# A minibinder against a Prevotellaceae DUF1893 protein

The binder covers a surface of loops and short stretches of strand on a DUF1893 domain-containing protein from Prevotellaceae. The starting design, a 64-residue minibinder, meets this surface mainly through its second helix and the preceding loop. All structures and binding effects described here are computed predictions, with no experimental measurements behind them.

Target sequence: MDKLISMLGHDGCRGVMRSPGGKTIVFRRRGVVDLFDAVTSHPDLTQGASVADKVIGLGAAFLLVKGGVAEVYAEVISQPAVSKLQDAGISLSYGKTVEHIINREGTGICPVEQLTSTAQSADEAWKLIKEFIKRNS

Starting binder: QRRRLRVRFRDGNGKVVFEVTIEVPAEKYERLARFFRRRRTRDYSGLTEKQARDYAEQMLYNYQ

Backbone model:
Amino acid sequence: MDKLISMLGHDGCRGVMRSPGGKTIVFRRRGVVDLFDAVTSHPDLTQGASVADKVIGLGAAFLLVKGGVAEVYAEVISQPAVSKLQDAGISLSYGKTVEHIINREGTGICPVEQLTSTAQSADEAWKLIKEFIKRNS
Amino acid sequence: QRRRLRVRFRDGNGKVVFEVTIEVPAEKYERLARFFRRRRTRDYSGLTEKQARDYAEQMLYNYQ
């Protein structure tokens, strides 16, 4: 985990995942896009993985649950995301908690945080995020 | 060493609607101060005061 944490903020690394087999995937795109792709296209790499990320909101937490991720570090994490990861039994450490993730513009709650707030399962959240990414691409 | 950064959030007309102070590592102070100075004309009136504080804390960790 310490090696993953040291990567955050360098070379465009906004987040990073290491599979149990030792393969490393760096997250560089904004939001949950890279995490979504990993969970959707490479579930064999996400199962049992370790993830370090700069900012984790509720949507990311649902994706981490769906991917079967075992260990998570977040520099900043929202309270709903803390609850989701803890309820799933995922090992969690973090630097700072916030009530909700705010969008980068500072105009309101992050859209993905709002969108997934009503989801009752990781699969439902994944579907909502999929449609969100499709509509905003 | 830690420094105190005062952040004034304005509405679309330039009126200060929130003022929060956060403690920041000294090495991050100038970059974070510049980040908010460059955004001094943004309309933050859609936030609550708690959300403005959370946003400032979020940018402390997320901003490079």
């Amino acid at each position: 985990m310490d090696k993953l944490i040291s990567m955050l903020g360098h070379d465009g690394c906004r987040g990073v995942m290491r599979s149990p087999g030792g393969k490393t995937i760096v997250f560089r795109r904004r939001g949950v896009v890279d995490l979504f792709d990993a969970v959707t296209s490479h579930p064999d790499l996400t199962q049992g993985a370790s993830v370090a990320d700069k900012v984790i909101g509720l949507g990311a937490a649902f994706l981490l649950v769906k991917g079967g991720v075992a260990e998570v570090y977040a520099e900043v994490i929202s309270q709903p995301a803390v609850s989701k990861l803890q309820d799933a039994g995922i090992s969690l450490s973090y630097g700072k908690t916030v009530e909700h993730i705010i969008n980068r513009e500072g105009t309101g709650i992050c859209p993905v945080e709002q969108l997934t707030s009503t989801a009752q399962s990781a699969d439902e959240a994944w579907k909502l995020i999929k449609e969100f990414i499709k509509r905003n691409s | 060493q830690r420094r105190r950064l005062r952040v004034r959030f304005r509405d679309g007309n330039g009126k200060v609607v929130f003022e929060v102070t956060i403690e920041v590592p000294a090495e991050k102070y100038e970059r974070l101060a510049r980040f908010f100075r460059r955004r001094r004309t943004r309309d933050y009136s859609g936030l609550t005061e708690k959300q403005a504080r959370d946003y400032a804390e979020q940018m402390l960790y997320n901003y490079q």

Each design is built on and compared with the current lead, initially the starting binder. Target residues are identified as such; all other residues, and all mutations, belong to the binder.

## Helix 2 and its surroundings

Q64W replaces the terminal glutamine, which has no lasting contact with the target. The design comes out level in the prediction and is not kept. Trp64 only grazes target Lys54, probably burying too little surface to matter, while Glu57 gains a salt bridge to target Lys96.

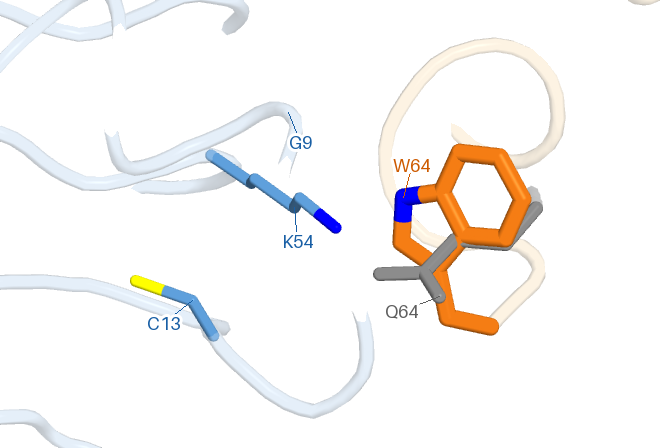
Q64W near target Gly9, Cys13 and Lys54, with the old side chain in gray, the new one in orange and target residues in blue. Each close-up shows one of several predicted models, with close polar atoms joined by dashes; some don't hold up in repeat predictions, and the text doesn't count them.

F35N+M59F changes Phe35 in helix 1, which makes no consistent target contact, and Met59 in helix 2, which brushes target Arg104. This pair comes out behind in the prediction, with no reliable placement on the target. Losing a hydrophobic residue or adding a rigid ring may disturb the binder's own packing, but the effects cannot be separated.

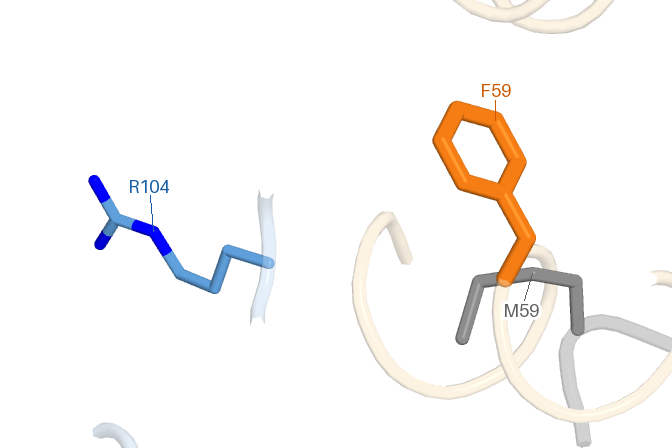
M59F beside target Arg104.

Y61N removes a ring that rests against target Glu75 and Val76, at a position with a backbone hydrogen bond to target Lys54. The prediction puts it level, so Tyr61 stays. Asn61 keeps the packing without the hydrogen bond, and Glu57 again pairs with target Lys96. The ring appears dispensable.

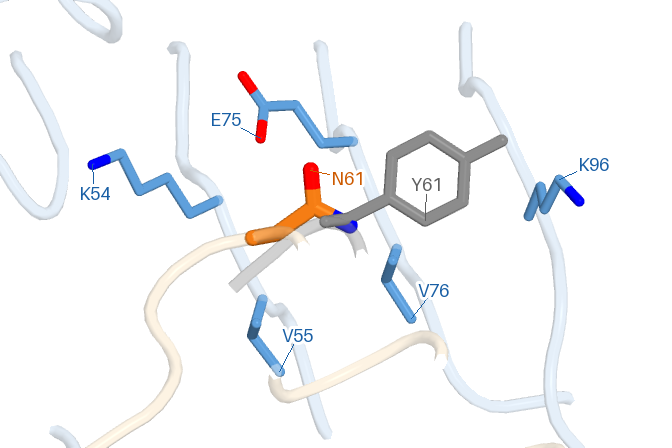
Y61N with target Lys54, Val55, Glu75, Val76 and Lys96.

R39L+Y55F+N62L alters Arg39, close to the like charge of target Arg104, and Asn62, which touches target Val55. It also changes Tyr55, which lies along target Ile102 and Arg104 through Gly106 and hydrogen-bonds to the target's Arg104 backbone. The combination falls behind in the prediction and cannot be placed confidently. Loss of the tyrosine hydroxyl is one possible cause, though no mutation is isolated.

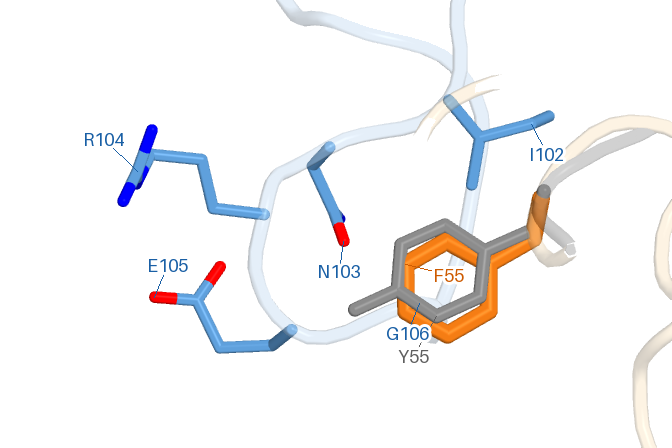
Y55F against the target loop from Ile102 to Gly106.

## The loop before helix 2

R42I replaces an arginine that hydrogen-bonds to the backbone of target Glu105. It comes out even with the current lead and is set aside. Ile42 just reaches target Glu105 and Thr107, while Arg39 takes over the backbone bond and leans on that glutamate, which may offset the loss.

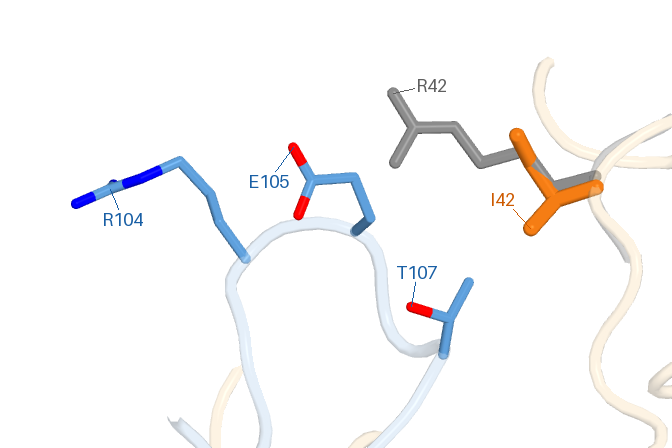
R42I near target Arg104, Glu105 and Thr107.

D43A trims an aspartate that only skims target Thr107. In the prediction this design comes out behind, and its position on the target is uncertain. So faint a contact does not explain the result; the aspartate may help shape the binder's loop.

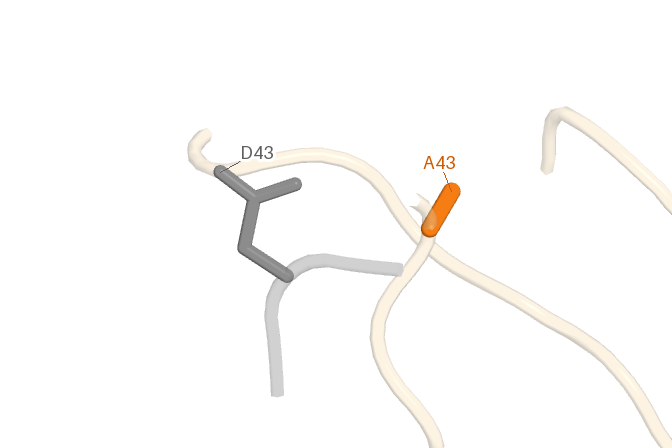
D43A laid onto the earlier design's pose, with no target residue close enough to draw.

## The face of helix 2

K50H exchanges a lysine lying against target Glu99. The predicted result is a tie, and the current lead stands. His50 keeps the contact and adds a hydrogen bond to the glutamate, perhaps worth little because water competes for such polar groups.

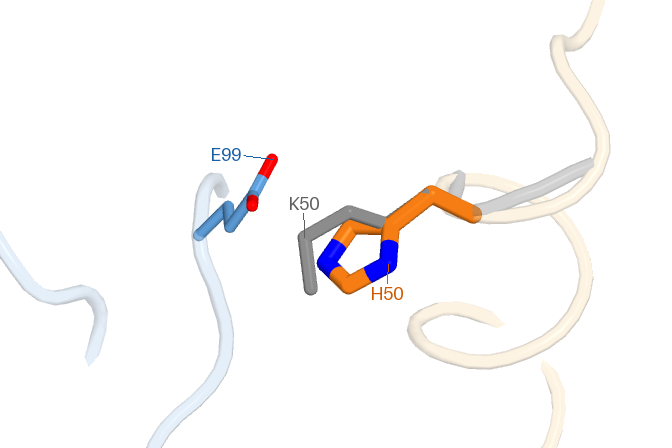
K50H beside target Glu99.

E57L puts leucine in place of a glutamate that rests on target Lys96. It comes out ahead in the prediction and becomes the current lead. Leu57 only brushes target Val76, and Tyr55 loses its packing against target Arg104, so the contacts offer no clear explanation. A nonpolar, helix-favoring residue may be easier to accommodate near the valine than a charge.

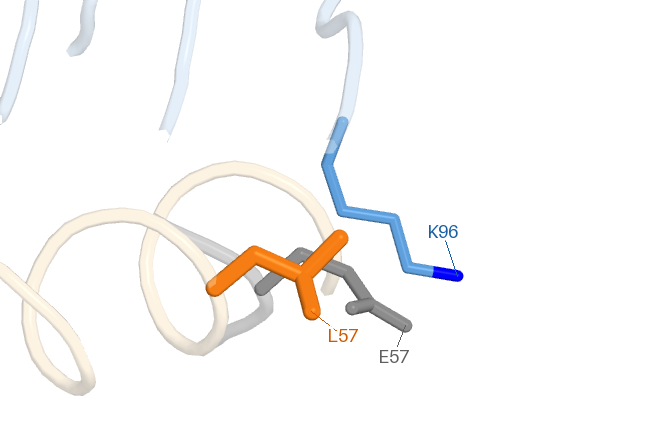
E57L beside target Lys96.

Y61A cuts back the tyrosine that contacts target Glu75 and Val76 and has the backbone bond to target Lys54. The prediction places it ahead, and it is carried forward with E57L. Ala61 touches only target Val76, while Asn62 now makes a backbone hydrogen bond to target Lys54. A small side chain plausibly lets this end of the helix settle more comfortably.

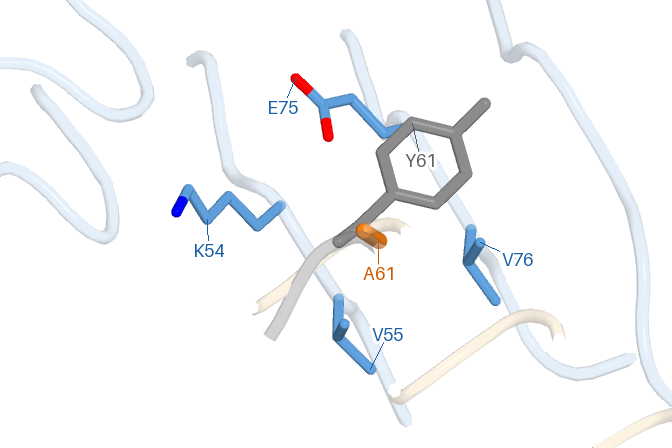
Y61A with target Lys54, Val55, Glu75 and Val76.

## Along the target's long loop

Y44F removes the hydroxyl from a ring sitting on target Gly106. This design comes out level and is not adopted. Phe44 covers the same glycine, suggesting that the ring supplies the contact; glycine leaves its backbone accessible to a flat side chain.

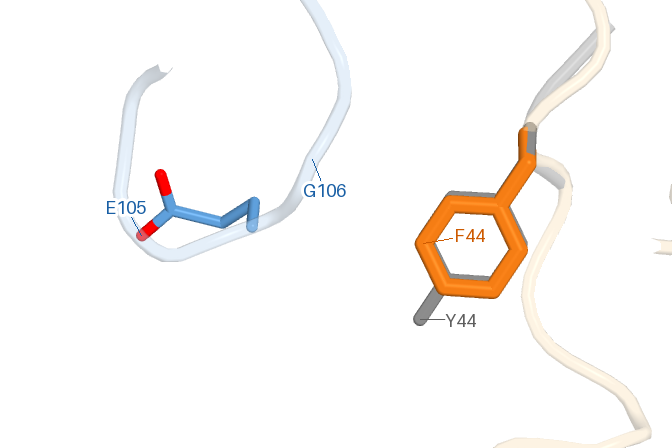
Y44F near target Glu105 and Gly106.

D54S shortens an aspartate that touches target Val98 and hydrogen-bonds to the backbone of target Glu99, close to that residue's negative charge. It comes out far behind in the prediction. Ser54 keeps the valine contact but loses the bond, and the binder shifts. Tyr44 and Leu47 lose their contacts with the target loop, while Arg40 meets target Glu105 and Arg42 engages target Thr107. The aspartate's bond seems to hold the binder in register, outweighing any repulsion.

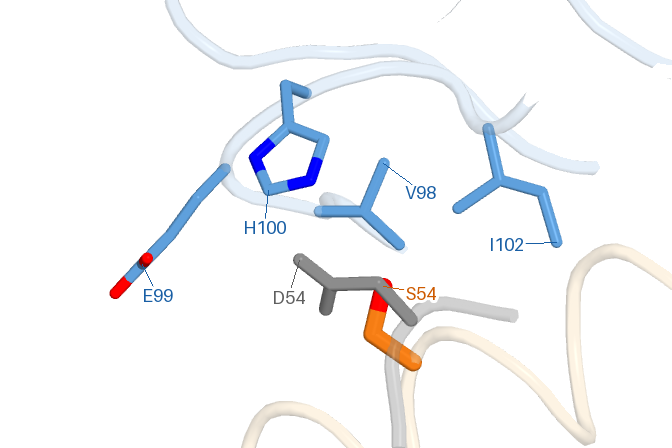
D54S with target Val98, Glu99, His100 and Ile102.

Y44F+K50Q+N62L changes the ring on target Gly106, a lysine now salt-bridged to target Glu99, and the asparagine with a backbone bond to target Lys54. Together they come out ahead in the prediction, and all three enter the current lead. Phe44 and Gln50 keep their packing, without the salt bridge, and Leu62 trades the hydrogen bond for packing against target Lys54 and Val55. That nonpolar contact may help, but only Y44F has been tested alone, and it was neutral.

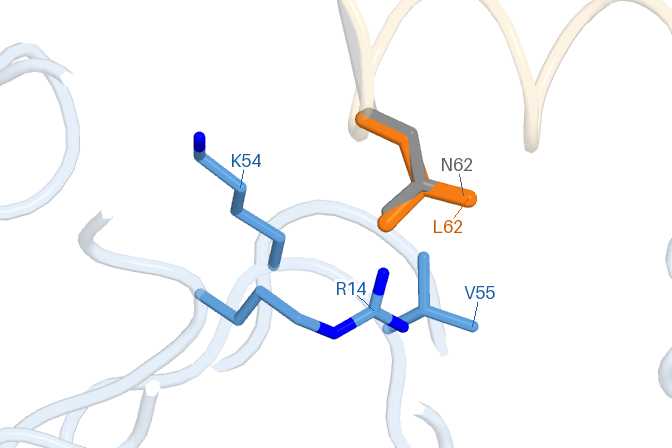
N62L near target Arg14, Lys54 and Val55.

L47Q+D54R+Q64N replaces the leucine on target Gly106 and Thr107, the aspartate bonded to the target's Glu99 backbone, and a glutamine now hydrogen-bonded to target Glu75. The design lands far behind in the prediction, with no dependable binding arrangement. Arginine's side chain cannot accept a hydrogen bond as aspartate's does, which would fit D54S, although the other mutations may contribute.

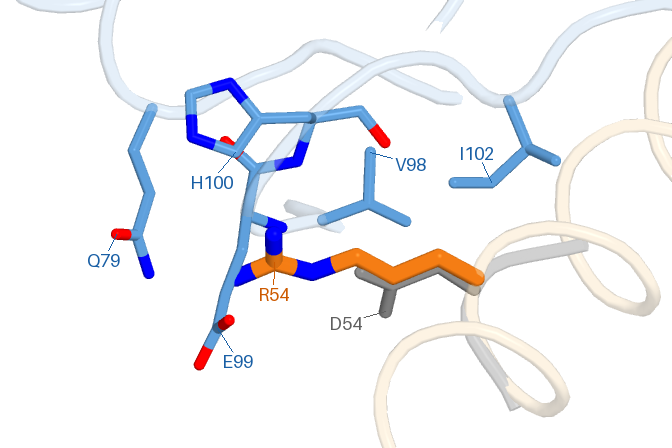
D54R laid onto the earlier design's pose, with target Gln79, Val98, Glu99, His100 and Ile102.

F44N+Q51R swaps the ring on target Gly106 and a glutamine against target Ile102. This pair comes out behind the current lead. Asn44 bonds to the backbone of target Gly106, Arg51 touches target Ile102 and Ile109, and Arg39 bonds to the backbone of target Arg104. Arg42, however, lets go of target Glu105. The new contacts apparently do not repay that loss and the missing ring.

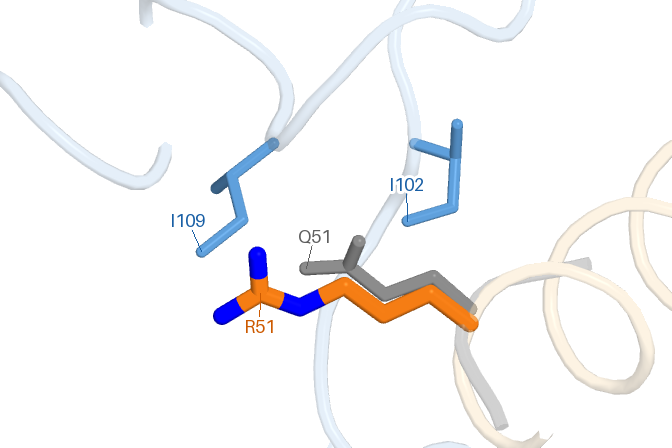
Q51R beside target Ile102 and Ile109.

Y55H changes the tyrosine that lies on target Ile102 and Gly106 and bonds to the backbone of target Arg104. The prediction puts it behind, and Tyr55 remains. His55 preserves the packing but not the hydrogen bond, probably because it lacks the reach of the tyrosine hydroxyl.

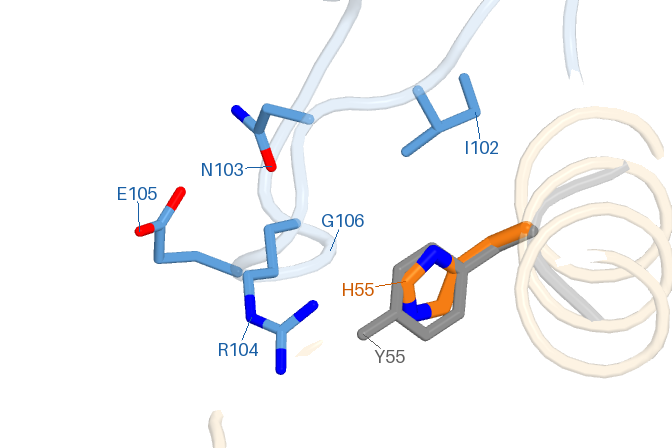
Y55H against target residues Ile102 through Gly106.

## Around the end of helix 2

E19R+Y63N alters Glu19 in strand 2 and Tyr63 just past helix 2, neither in regular contact with the target. The design comes out ahead in the prediction, and both mutations are kept. Arg19 still has no stable target contact and Asn63 merely grazes target Lys54, leaving the gain unexplained by the contacts.

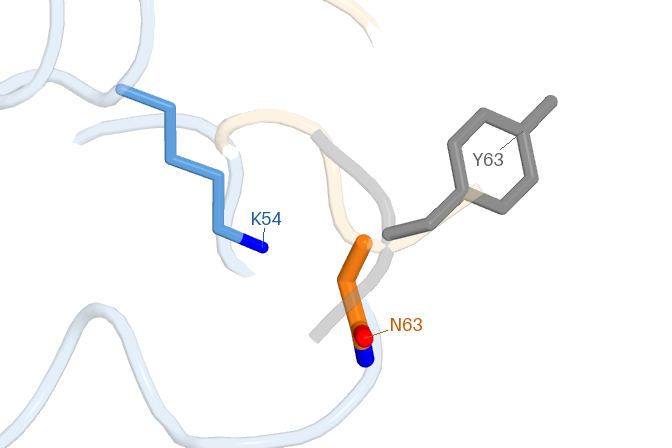
Y63N near target Lys54.

A61L enlarges the alanine resting on target Val76. In the prediction it comes out far behind, so Ala61 stays. Leu61 touches target Glu75 and Val76 and regains the backbone bond to target Lys54, while Leu57 moves from target Val98 to target Val76. The extra bulk may nudge the helix out of place, consistent with tyrosine and asparagine also faring less well than alanine.

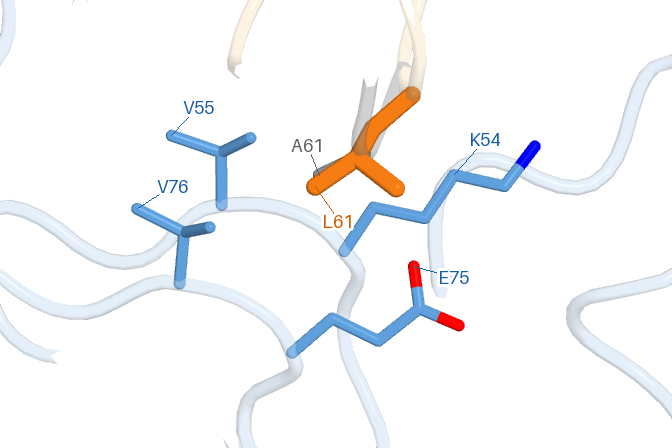
A61L with target Lys54, Val55, Glu75 and Val76.

## The whole interface

The best design overall carries E19R+Y44F+K50Q+E57L+Y61A+N62L+Y63N. It comes out far ahead of the start in the prediction, with a confidently modelled interface.

Final binder: QRRRLRVRFRDGNGKVVFRVTIEVPAEKYERLARFFRRRRTRDFSGLTEQQARDYALQMLALNQ

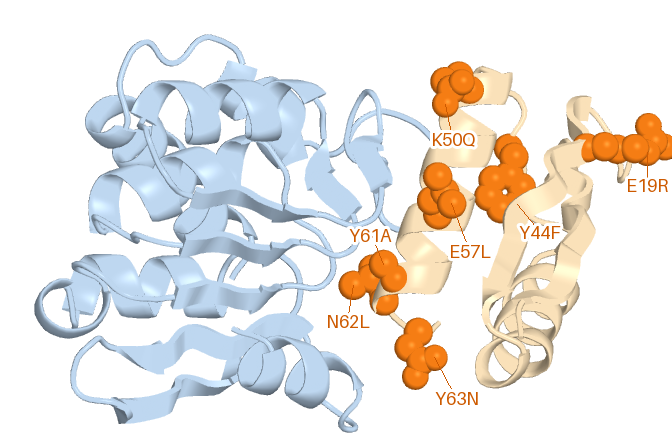
The final complex, with the target in pale blue, the binder in pale orange and side chains that differ from the start as orange spheres.

The predictions favor a binder that hydrogen-bonds to the backbone of the target's long loop: Asp54 to target Glu99, Tyr55 to target Arg104, and Gln58, never varied, to target Ile102. Arg42 bonds to target Glu105 in the same way, though Arg39 appears able to substitute. Beside these, an aromatic ring at position 44 and Leu47 cover target Gly106, while Gln50 and Gln51 rest on target Glu99 and Ile102.

Further along helix 2, the favored side chains are nonpolar ones facing the target's valines: Leu57 on target Val98, a small Ala61 on target Val76, and Leu62, tested only in combinations, on target Val55. The predictions argue against bulk at position 61 and against replacing Asp54, Tyr55 or Asp43. They suggest caution at Phe35 and Met59, and show little reward for extra polar contacts with the target's charged side chains.